Student: The target is a TrmB family transcriptional regulator from Nocardia, possibly just one domain, and the site spans helices and neighbouring loops.

Its sequence is: MAFAEPEAKVLGALSTLDPSQALTARQLCRAIRLPENSIHRVLLRFSRTGLAMSTLQGPARWRCTDCGRLAITRPVYSDYVRTRP

The starting antibody Fv is: VH: EVQLVESGGGLVQPGGSLRLSCAASGFTFSDYYMHWVRQAPGKGLEWVASIDPNNGETYYADSVKGRFTISADTSKNTAYLQMNSLRAEDTAVYYCARPSPNSYFTDTLGYWGQGTLVTVSS VL: DIQMTQSPSSLSASVGDRVTITCRASQSIGLFLAWYQQKPGKAPKLLIYSASNLESGVPSRFSGSRSGTDFTLTISSLQPEDFATYYCQQGFPVNENPITFGQGTKVEIK

In silico complex, binder last:
């Protein structure tokens, strides 16, 4: 399955975080140029499909799962992933 | 061709006000965050303020909060920095900057203007 | 807020030398790190974004790397046009001050 550009941007940004880090949708909006409601829709879809997960308490903070990290590392998405040593 | 041209710098007394302009061309203005970064003579770079021209969201460095206001006029492709209650430590060259098109992140400043000098002195 | 500490503050080098500049973040910033070059009287020029991605038009002798909160800019073989001041910059989106520069490293001719 291919990601639409908003999906690739969101998952790519999450995949650049260190393992202990997570971002709110508002923080993602500051980091990448997408409307906040689009970011929310993408994150909810990724939660349902197991590509991202959030904290359950307080403002939701998002990180990508191991499945999400594997999915975004395919060569077709290389422009959306920061460094790959 | 992307161009950013700052104007409005000059000499002003402490406590005075000045408005800087950043005229943009060669790109869709509302697609990119605009930033002001300053550099005091002989010193390093200091971020001042940022704006998303599409929705008007703004961010300020602590050193200028409450005194400076960033704004944007999409009909004129121009960002502004209104500087009030100016102090000697505000003396600097002020640059406007825009993100690189090679990154989808807002924080990678790929295009810069030539800068405009603001001098705050008695 | 996130502090960026560059070292050294200045260095002297000869054409052809390998030059290494480091920047340490006060906390984890992931890969939200950029490097800039600035020559006297000119605006800064973006060299590297996302810690190691080379900006378009930047020579391949420039490279960036990361180890934890330590970031490194390397010039593999210094050229005459590389004598300048270099700045790192963080852009991690969790703070009220989303952009912070290091204090700069001046690279001078030996």
């Amino acid at each position: 399955m291919a990601f639409a550009e908003p999906e690739a941007k969101v998952l790519g940004a999450l995949s650049t975080l260190d393992p202990s880090q997570a971002l709110t949708a508002r923080q993602l909006c500051r980091a990448i140029r997408l409307p906040e409601n689009s970011i929310h829709r993408v994150l909810l879809r990724f939660s349902r499909t197991g590509l991202a997960m959030s904290t359950l308490q307080g403002p939701a903070r998002w990180r990508c799962t191991d499945c999400g990290r594997l999915a975004i590392t395919r060569p077709v998405y290389s422009d959306y992933v920061r460094t790959r040593p | 061709e992307v161009q950013l041209v700052e104007s409005g710098g000059g000499l002003v007394q402490p406590g005075g006000s000045l408005r800087l302009s950043c005229a943009a061309s060669g790109f869709t203005f509302s697609d990119y965050y605009m930033h002001w970064v300053r550099q005091a003579p002989g010193k390093g770079l200091e971020w001042v303020a940022s704006i998303d021209p599409n929705n008007g969201e703004t961010y300020y460095a602590d050193s200028v909060k409450g005194r400076f206001t960033i704004s944007a006029d999409t009909s004129k492709n121009t960002a502004y920095l209104q500087m009030n209650s100016l102090r000697a430590e505000d003396t600097a060259v002020y640059y406007c900057a825009r993100p690189s098109p090679n990154s989808y992140f807002t924080d990678t400043l790929g295009y810069w203007g030539q800068g405009t000098l603001v001098t705050v002195s008695s | 807020d996130i502090q960026m500490t560059q070292s050294p503050s200045s260095l002297s080098a000869s054409v052809g030398d390998r030059v290494t500049i480091t920047c340490r973040a006060s906390q984890s910033i992931g890969l939200f790190l950029a490097w800039y070059q600035q020559k006297p009287g000119k605006a800064p020029k973006l060299l590297i974004y996302s810690a190691s991605n080379l900006e378009s038009g930047v020579p391949s002798r420039f490279s960036g790397s990361r180890s934890g909160t330590d970031f490194t800019l390397t010039i593999s073989s210094l050229q005459p046009e590389d004598f300048a001041t270099y700045y790192c910059q963080q852009g991690f989106p969790v703070n009220e001050n989303p952009i912070t520069f290091g204090q700069g490293t001046k690279v001078e001719i030996k």

How do they meet?

Tutor: Every structure and binding effect here is computed rather than measured. H: and L: mark the binder's heavy and light chains, target residues have no prefix, and numbering is sequential along each chain.

CDR-H3 lies against K9, A13, Y80 and the stretch from R30 to R33, while CDR-H2 meets R26 and R30. The light chain reaches T16 to D18, Q21, L23, Q27, R30, A31, R82 and T83. Each round changes the best design so far, the template.

Student: Round 1 makes H:D31N, H:Y59A, L:F32Y and L:L33G. Is that a tighter or a looser binder than the template?

Tutor: Looser, by prediction. H:N31 gains a backbone hydrogen bond with R33, and L:Y32 trades packing on A31 for a hydrogen bond to T16. But H:A59 loses the tyrosine's contact with R30, and L:P93 lets go of Q27 and R30. Position L:33 has no steady target contact either way.

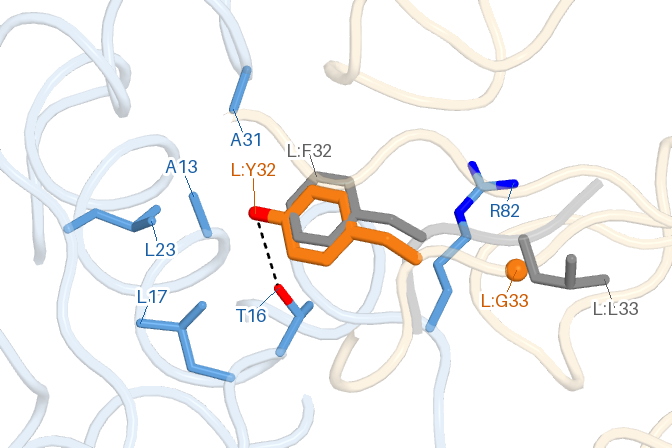
L:F32Y and L:L33G near T16 and A31, with old side chains gray, new ones orange and target residues blue. Each close-up shows one of several predicted models, with close polar atoms joined by dashes; the text goes by what most predictions agree on, which may be fewer bonds.

Student: Does binding rise after round 2's H:T106P, L:L31K, L:P93F and L:V94L?

Tutor: No, predicted binding falls, and the pose shifts. In CDR-H3, H:T106 hydrogen-bonds to the backbones of R30 and A31. Proline, lacking both hydroxyl and amide hydrogen, makes neither bond. L:F93 only grazes Q27 and A31, where proline sits snugly. New bonds, including L:K31 to T16 and L:L94 to Q27, apparently fail to compensate.

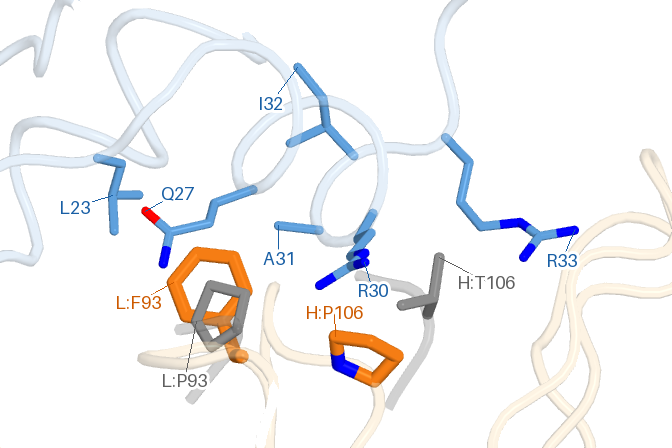
H:T106P and L:P93F with Q27, R30 and A31.

Student: Would round 3's H:Y104L and L:F92K make binding worse or better?

Tutor: Far worse, as modelled. The changes remove aromatic rings lying against K9 and Y80 (H:Y104) and against L17 and Q21 (L:F92). Lost packing is a plausible cause, but no reliable pose emerges to show the new contacts.

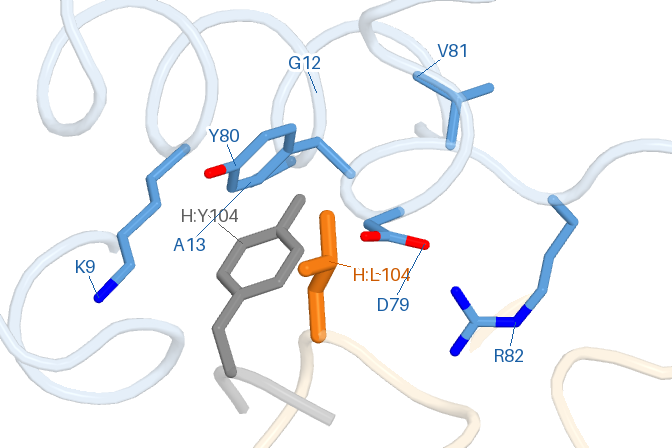
H:Y104L with K9, A13 and Y80.

Student: Are H:Y59D and H:F105D, in round 4, harmful or helpful to the complex?

Tutor: Very harmful in the prediction, which cannot place the binder confidently. Acids might seem suited to an arginine-rich site, but H:F105 rests on nonpolar A13 and I32, where burying a charge is probably costly.

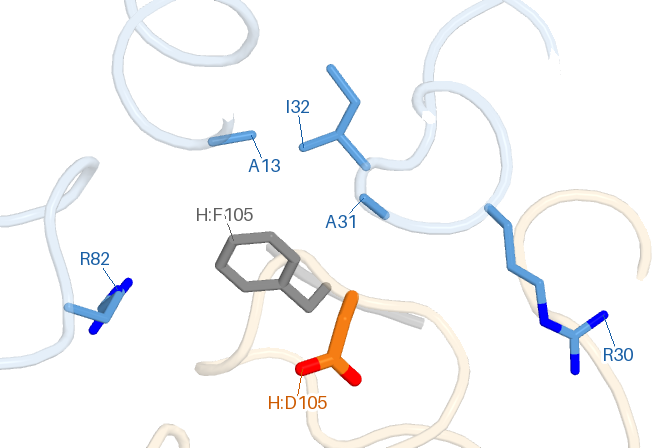
H:F105D with A13 and I32.

Student: Round 5 combines H:Y104F, L:I29V, L:N53S and L:P93F. Tighter or looser?

Tutor: Much looser is the prediction, with no dependable pose. Position H:104 loses its hydroxyl, and CDR-L3 loses the proline that fits against L23, Q27 and A31. L:I29 and L:N53 have only marginal contacts to lose, but the blame cannot be divided.

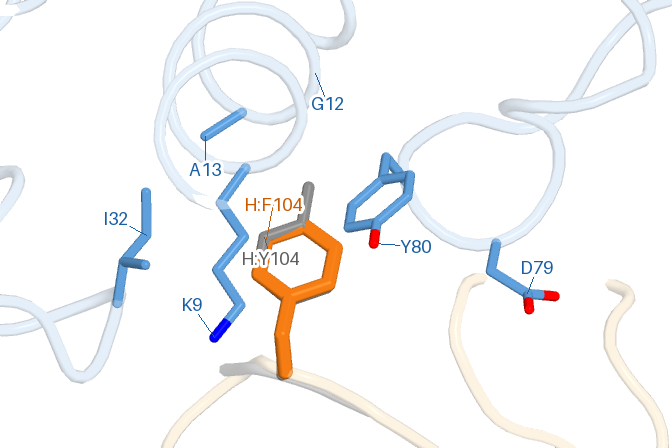
H:Y104F with K9 and Y80.

Student: Does binding rise with H:D31L and H:Y59N in round 6?

Tutor: No, it is predicted to fall sharply, leaving the pose uncertain. H:D31 only brushes R33, whereas H:Y59 lies against R30. Asparagine may be a poor substitute for that broad ring, though the leucine could also matter.

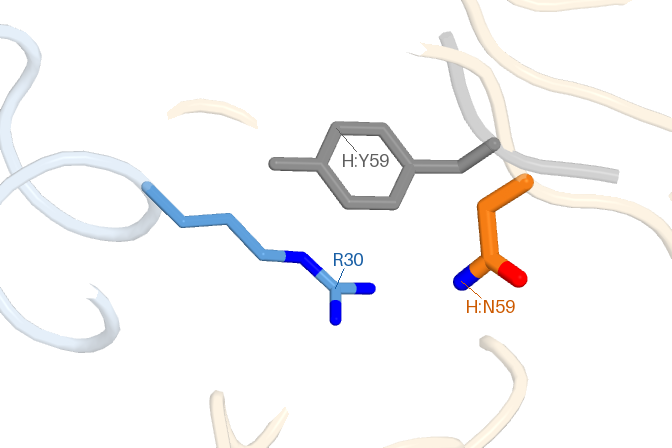
H:Y59N with R30.

Student: Would round 7's H:Y33D and L:G30I leave the binder worse or better?

Tutor: Far worse, computationally, without a trustworthy pose. H:Y33 skims C29 and R30, and L:G30 skims T16, D18 and Q21, so lost contacts explain little. Branched isoleucine might crowd CDR-L1 where glycine fits.

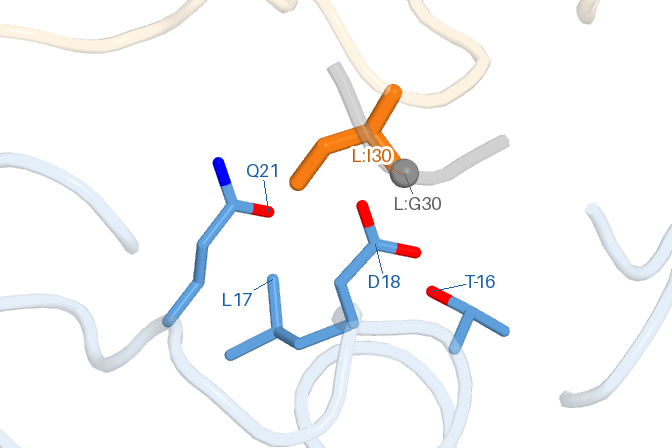
L:G30I with T16, D18 and Q21.

Student: Round 8 brings H:F105M and L:L31V. Harmful or helpful?

Tutor: Neither; the predicted effect is roughly neutral. H:M105 gives up packing on A13 and I32, and L:V31 keeps T16 but loses R82. The salt bridge from framework residue L:R66 to D18 also goes, as does L:V94's contact with Q27. The contacts do not explain why this is tolerated. The template stays.

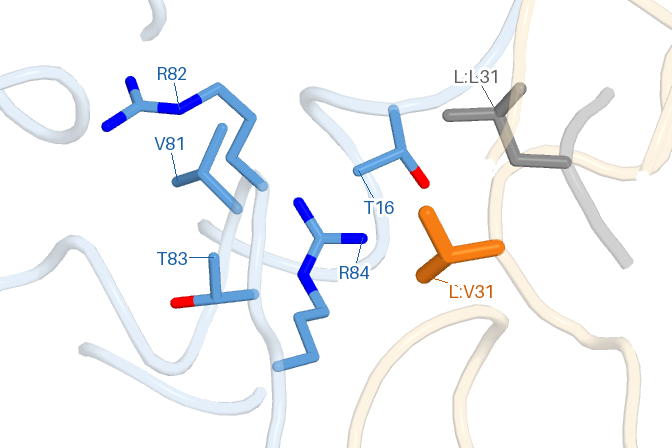
L:L31V with T16 and R82.

Student: Is round 9's variant, with H:Y104V, L:S52L, L:P93D and L:V94N, tighter or looser?

Tutor: Far looser by prediction, and its placement is unresolved. Valine has less reach toward K9 and Y80, leucine lacks the hydroxyl that L:S52 offers T83, and aspartate puts charge where proline meets L23 and A31. Any of these could contribute.

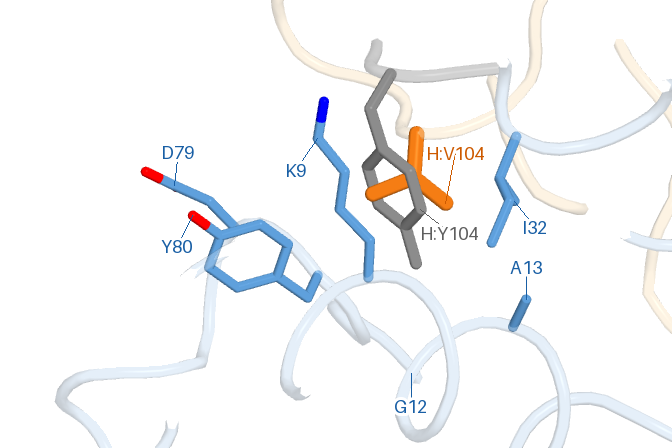
H:Y104V with K9, I32 and Y80.

Student: Does binding rise after L:S28W and L:S50K in round 10?

Tutor: No, computed binding falls. L:W28 covers L17, D18 and Q21 and bonds to the T16 backbone, while L:K50 reaches the D79 backbone. However, the hydrogen bonds from L:S28 to D18 and Q21 disappear, along with the L:R66 salt bridge, H:F105's packing on A13 and L:P93's bond to R30. Added bulk seems to disturb the wider fit.

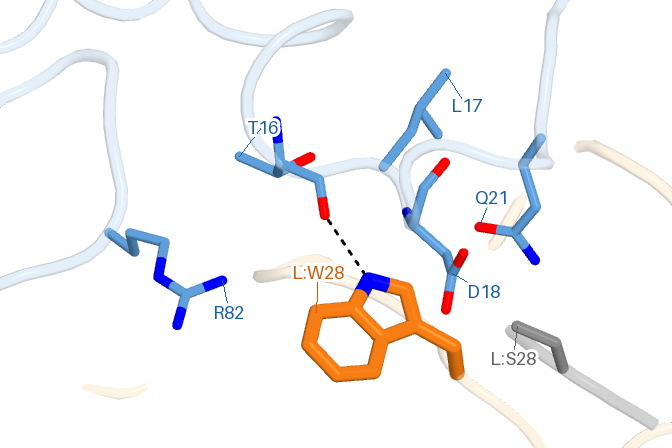
L:S28W with L17, D18 and Q21.

Student: Would L:S52V and L:P93N, in round 11, make things worse or better?

Tutor: Much worse in the model, with no convincing pose. Valine cannot keep CDR-L2's side-chain hydrogen bond to T83. Asparagine replaces a compact, rigid ring that may both shape CDR-L3 and suit L23 and A31.

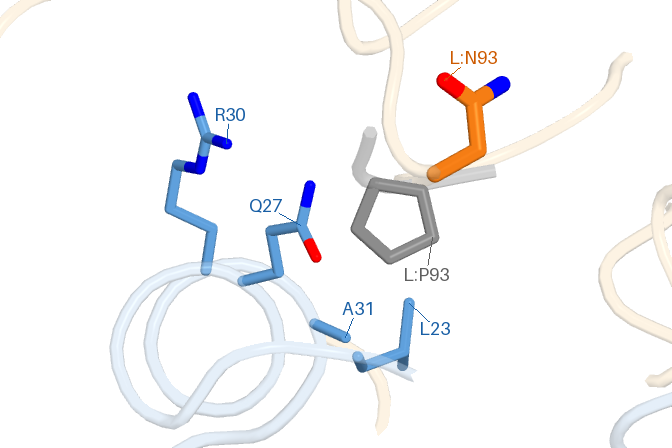
L:P93N with L23, Q27 and A31.

Student: Are round 12's L:S50D and L:V94L harmful or helpful?

Tutor: Strongly harmful, by prediction. L:S50 has no steady target contact in the template, and L:V94 rests on Q27. With no reliable new pose, these contacts leave so large a drop unexplained.

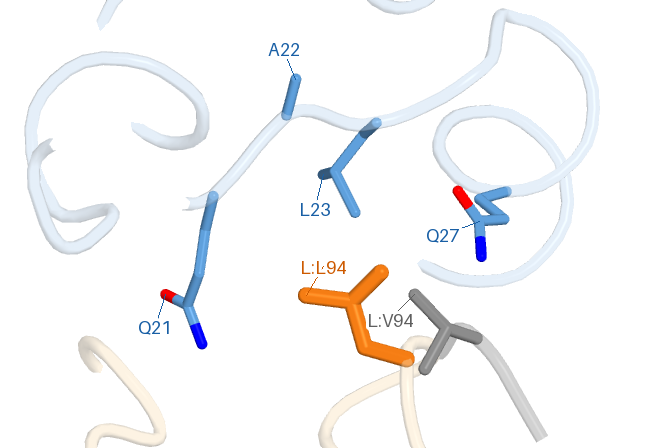
L:V94L with L23 and Q27.

Student: Round 13 pairs H:T106S with L:F92A. Tighter or looser?

Tutor: It is expected to be far looser, and the pose is uncertain. Serine keeps the hydroxyl but drops a methyl from a residue nestled against A31, I32 and R33. Alanine removes the ring covering L17 and Q21. Both plausibly cost packing.

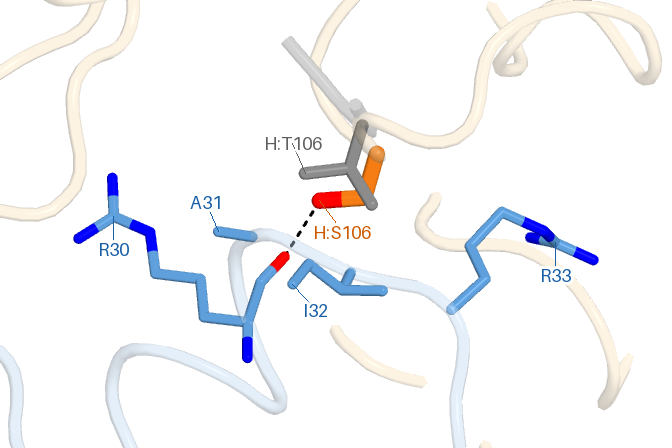
H:T106S with A31, I32 and R33.

Student: Does binding rise with round 14's H:Y32Q and H:Y104M?

Tutor: Yes, predicted binding rises, and both changes enter the template. H:M104 keeps K9 and exchanges Y80 for A13 and I32, suggesting that its long, flexible side chain suits this nonpolar patch. H:Q32 loses the tyrosine's contact with R33, and L:P93 loses Q27. Neither change is tested alone.

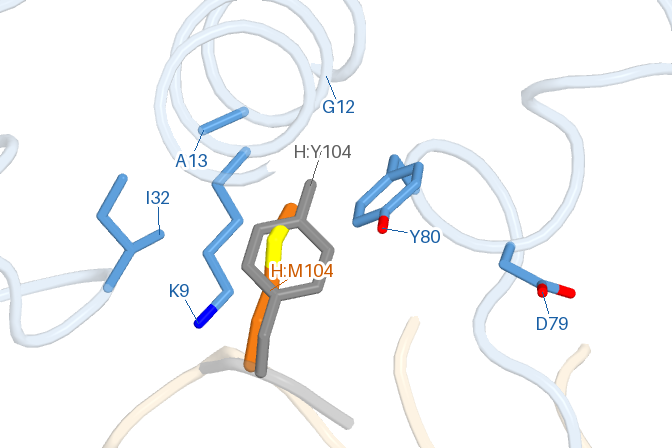
H:Y104M with K9, A13 and I32.

Student: Would L:G30Y and L:F92L, in round 15, make that template worse or better?

Tutor: Far worse, as computed, with no credible pose. Tyrosine may be too large beside T16, D18 and Q21, and leucine may cover L17 and Q21 less well than a flat ring.

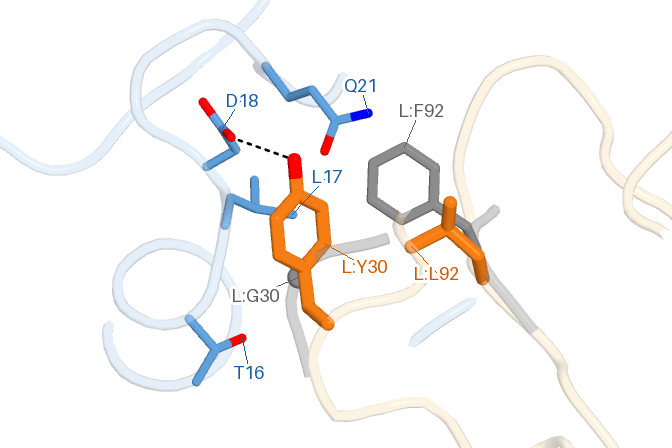
L:G30Y and L:F92L with L17, D18 and Q21.

Student: Round 16 makes L:G30S and L:P98L. Harmful or helpful?

Tutor: Helpful in the prediction, so both carry forward. Where glycine makes only glancing contact, L:S30 rests against L17 and hydrogen-bonds to the D18 backbone, so a small polar group seems to fit. L:L98 meets R30, as proline does. Elsewhere, H:F105 adds A31 and R82, L:L31 trades T16 for a backbone bond with R82, and L:S28 loses its backbone bond with Q21.

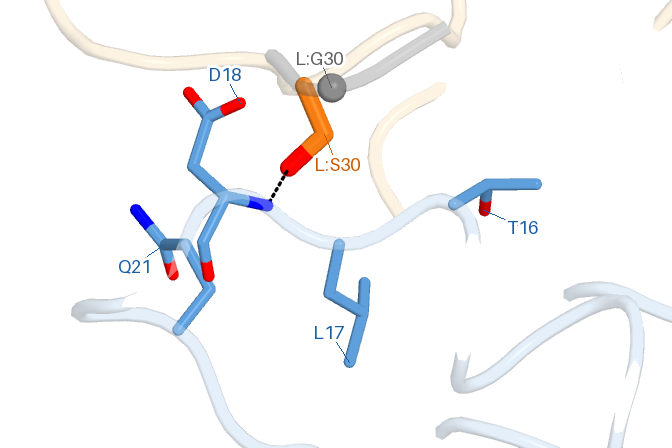
L:G30S with L17 and D18.

Student: Round 17 combines H:Y33N, H:Y59E, H:M104Y and H:D107T. Tighter or looser than the template?

Tutor: Tighter, as modelled, and all four are kept. H:N33 hydrogen-bonds to R33 in place of tyrosine's bond to the C29 backbone. H:E59 turns packing on R30 into a salt bridge. The restored H:Y104 lies against K9, I32, Y80 and R82 and bonds to the backbones of A13 and Y80. Position H:107 has no steady contact before or after.

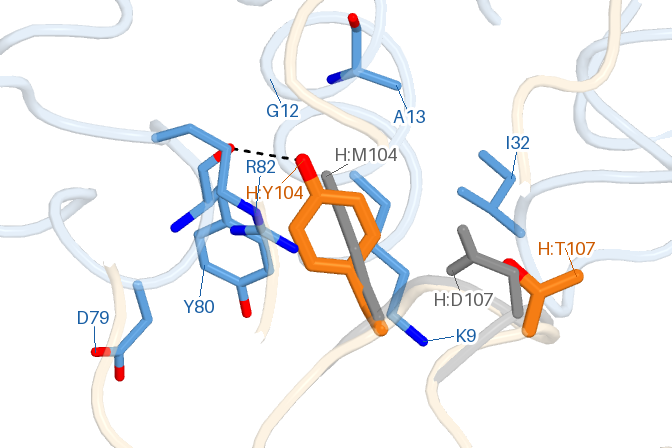
H:M104Y and H:D107T with K9, A13, Y80 and R82.

Student: Does binding rise after round 18's H:N33Y and H:E59Y?

Tutor: No, predicted binding falls, so the template stays. The tyrosines lie against R33 and R30, and H:Y33 regains the C29 bond, but the R33 hydrogen bond and R30 salt bridge go. This reversal supports H:N33 and H:E59 as a pair, probably because polar partners suit these arginines.

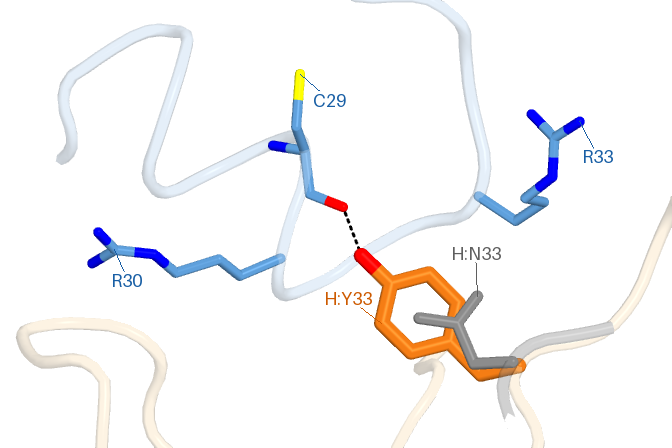
H:N33Y with C29, R30 and R33.

Student: Which design is best overall?

Tutor: Round 17's, predicted to bind far better than the start, with a confidently modelled interface. It carries H:Y32Q, H:Y33N, H:Y59E, H:D107T, L:G30S and L:P98L.

Its sequence is: VH: EVQLVESGGGLVQPGGSLRLSCAASGFTFSDQNMHWVRQAPGKGLEWVASIDPNNGETEYADSVKGRFTISADTSKNTAYLQMNSLRAEDTAVYYCARPSPNSYFTTTLGYWGQGTLVTVSS VL: DIQMTQSPSSLSASVGDRVTITCRASQSISLFLAWYQQKPGKAPKLLIYSASNLESGVPSRFSGSRSGTDFTLTISSLQPEDFATYYCQQGFPVNENLITFGQGTKVEIK

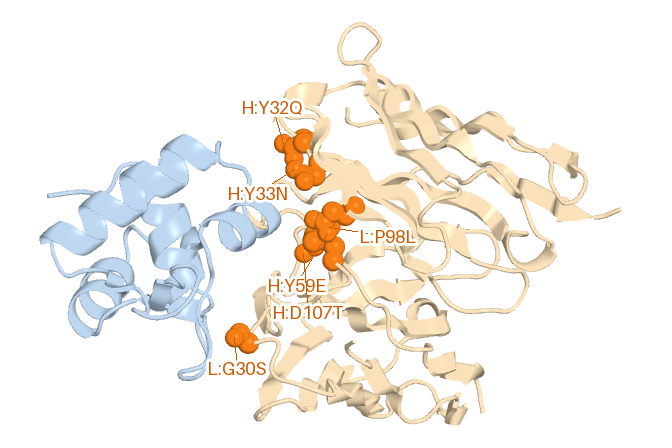
The whole final complex, with the target pale blue, the binder pale orange and side chains that differ from the start as orange spheres.

Student: What does this target want from a binder?

Tutor: The predictions favor polar partners for its arginines: H:E57 for R26, H:E59 for R30 and H:N33 for R33. In CDR-H3 they favor tyrosine or methionine at H:104, a sizeable hydrophobic residue at H:105, and H:T106 bonding to the target backbone. On the light chain, they favor small serines at L:28 and L:30 beside D18, aromatic L:F92 over L17 and Q21, and L:P93 against L23 and A31.

Because the changes come in groups, single-position lessons remain inferences. Still, the predictions argue against bulk at L:28 or L:30, aspartate at H:105, leucine, valine or phenylalanine at H:104, and replacing H:T106, L:F92 or L:P93.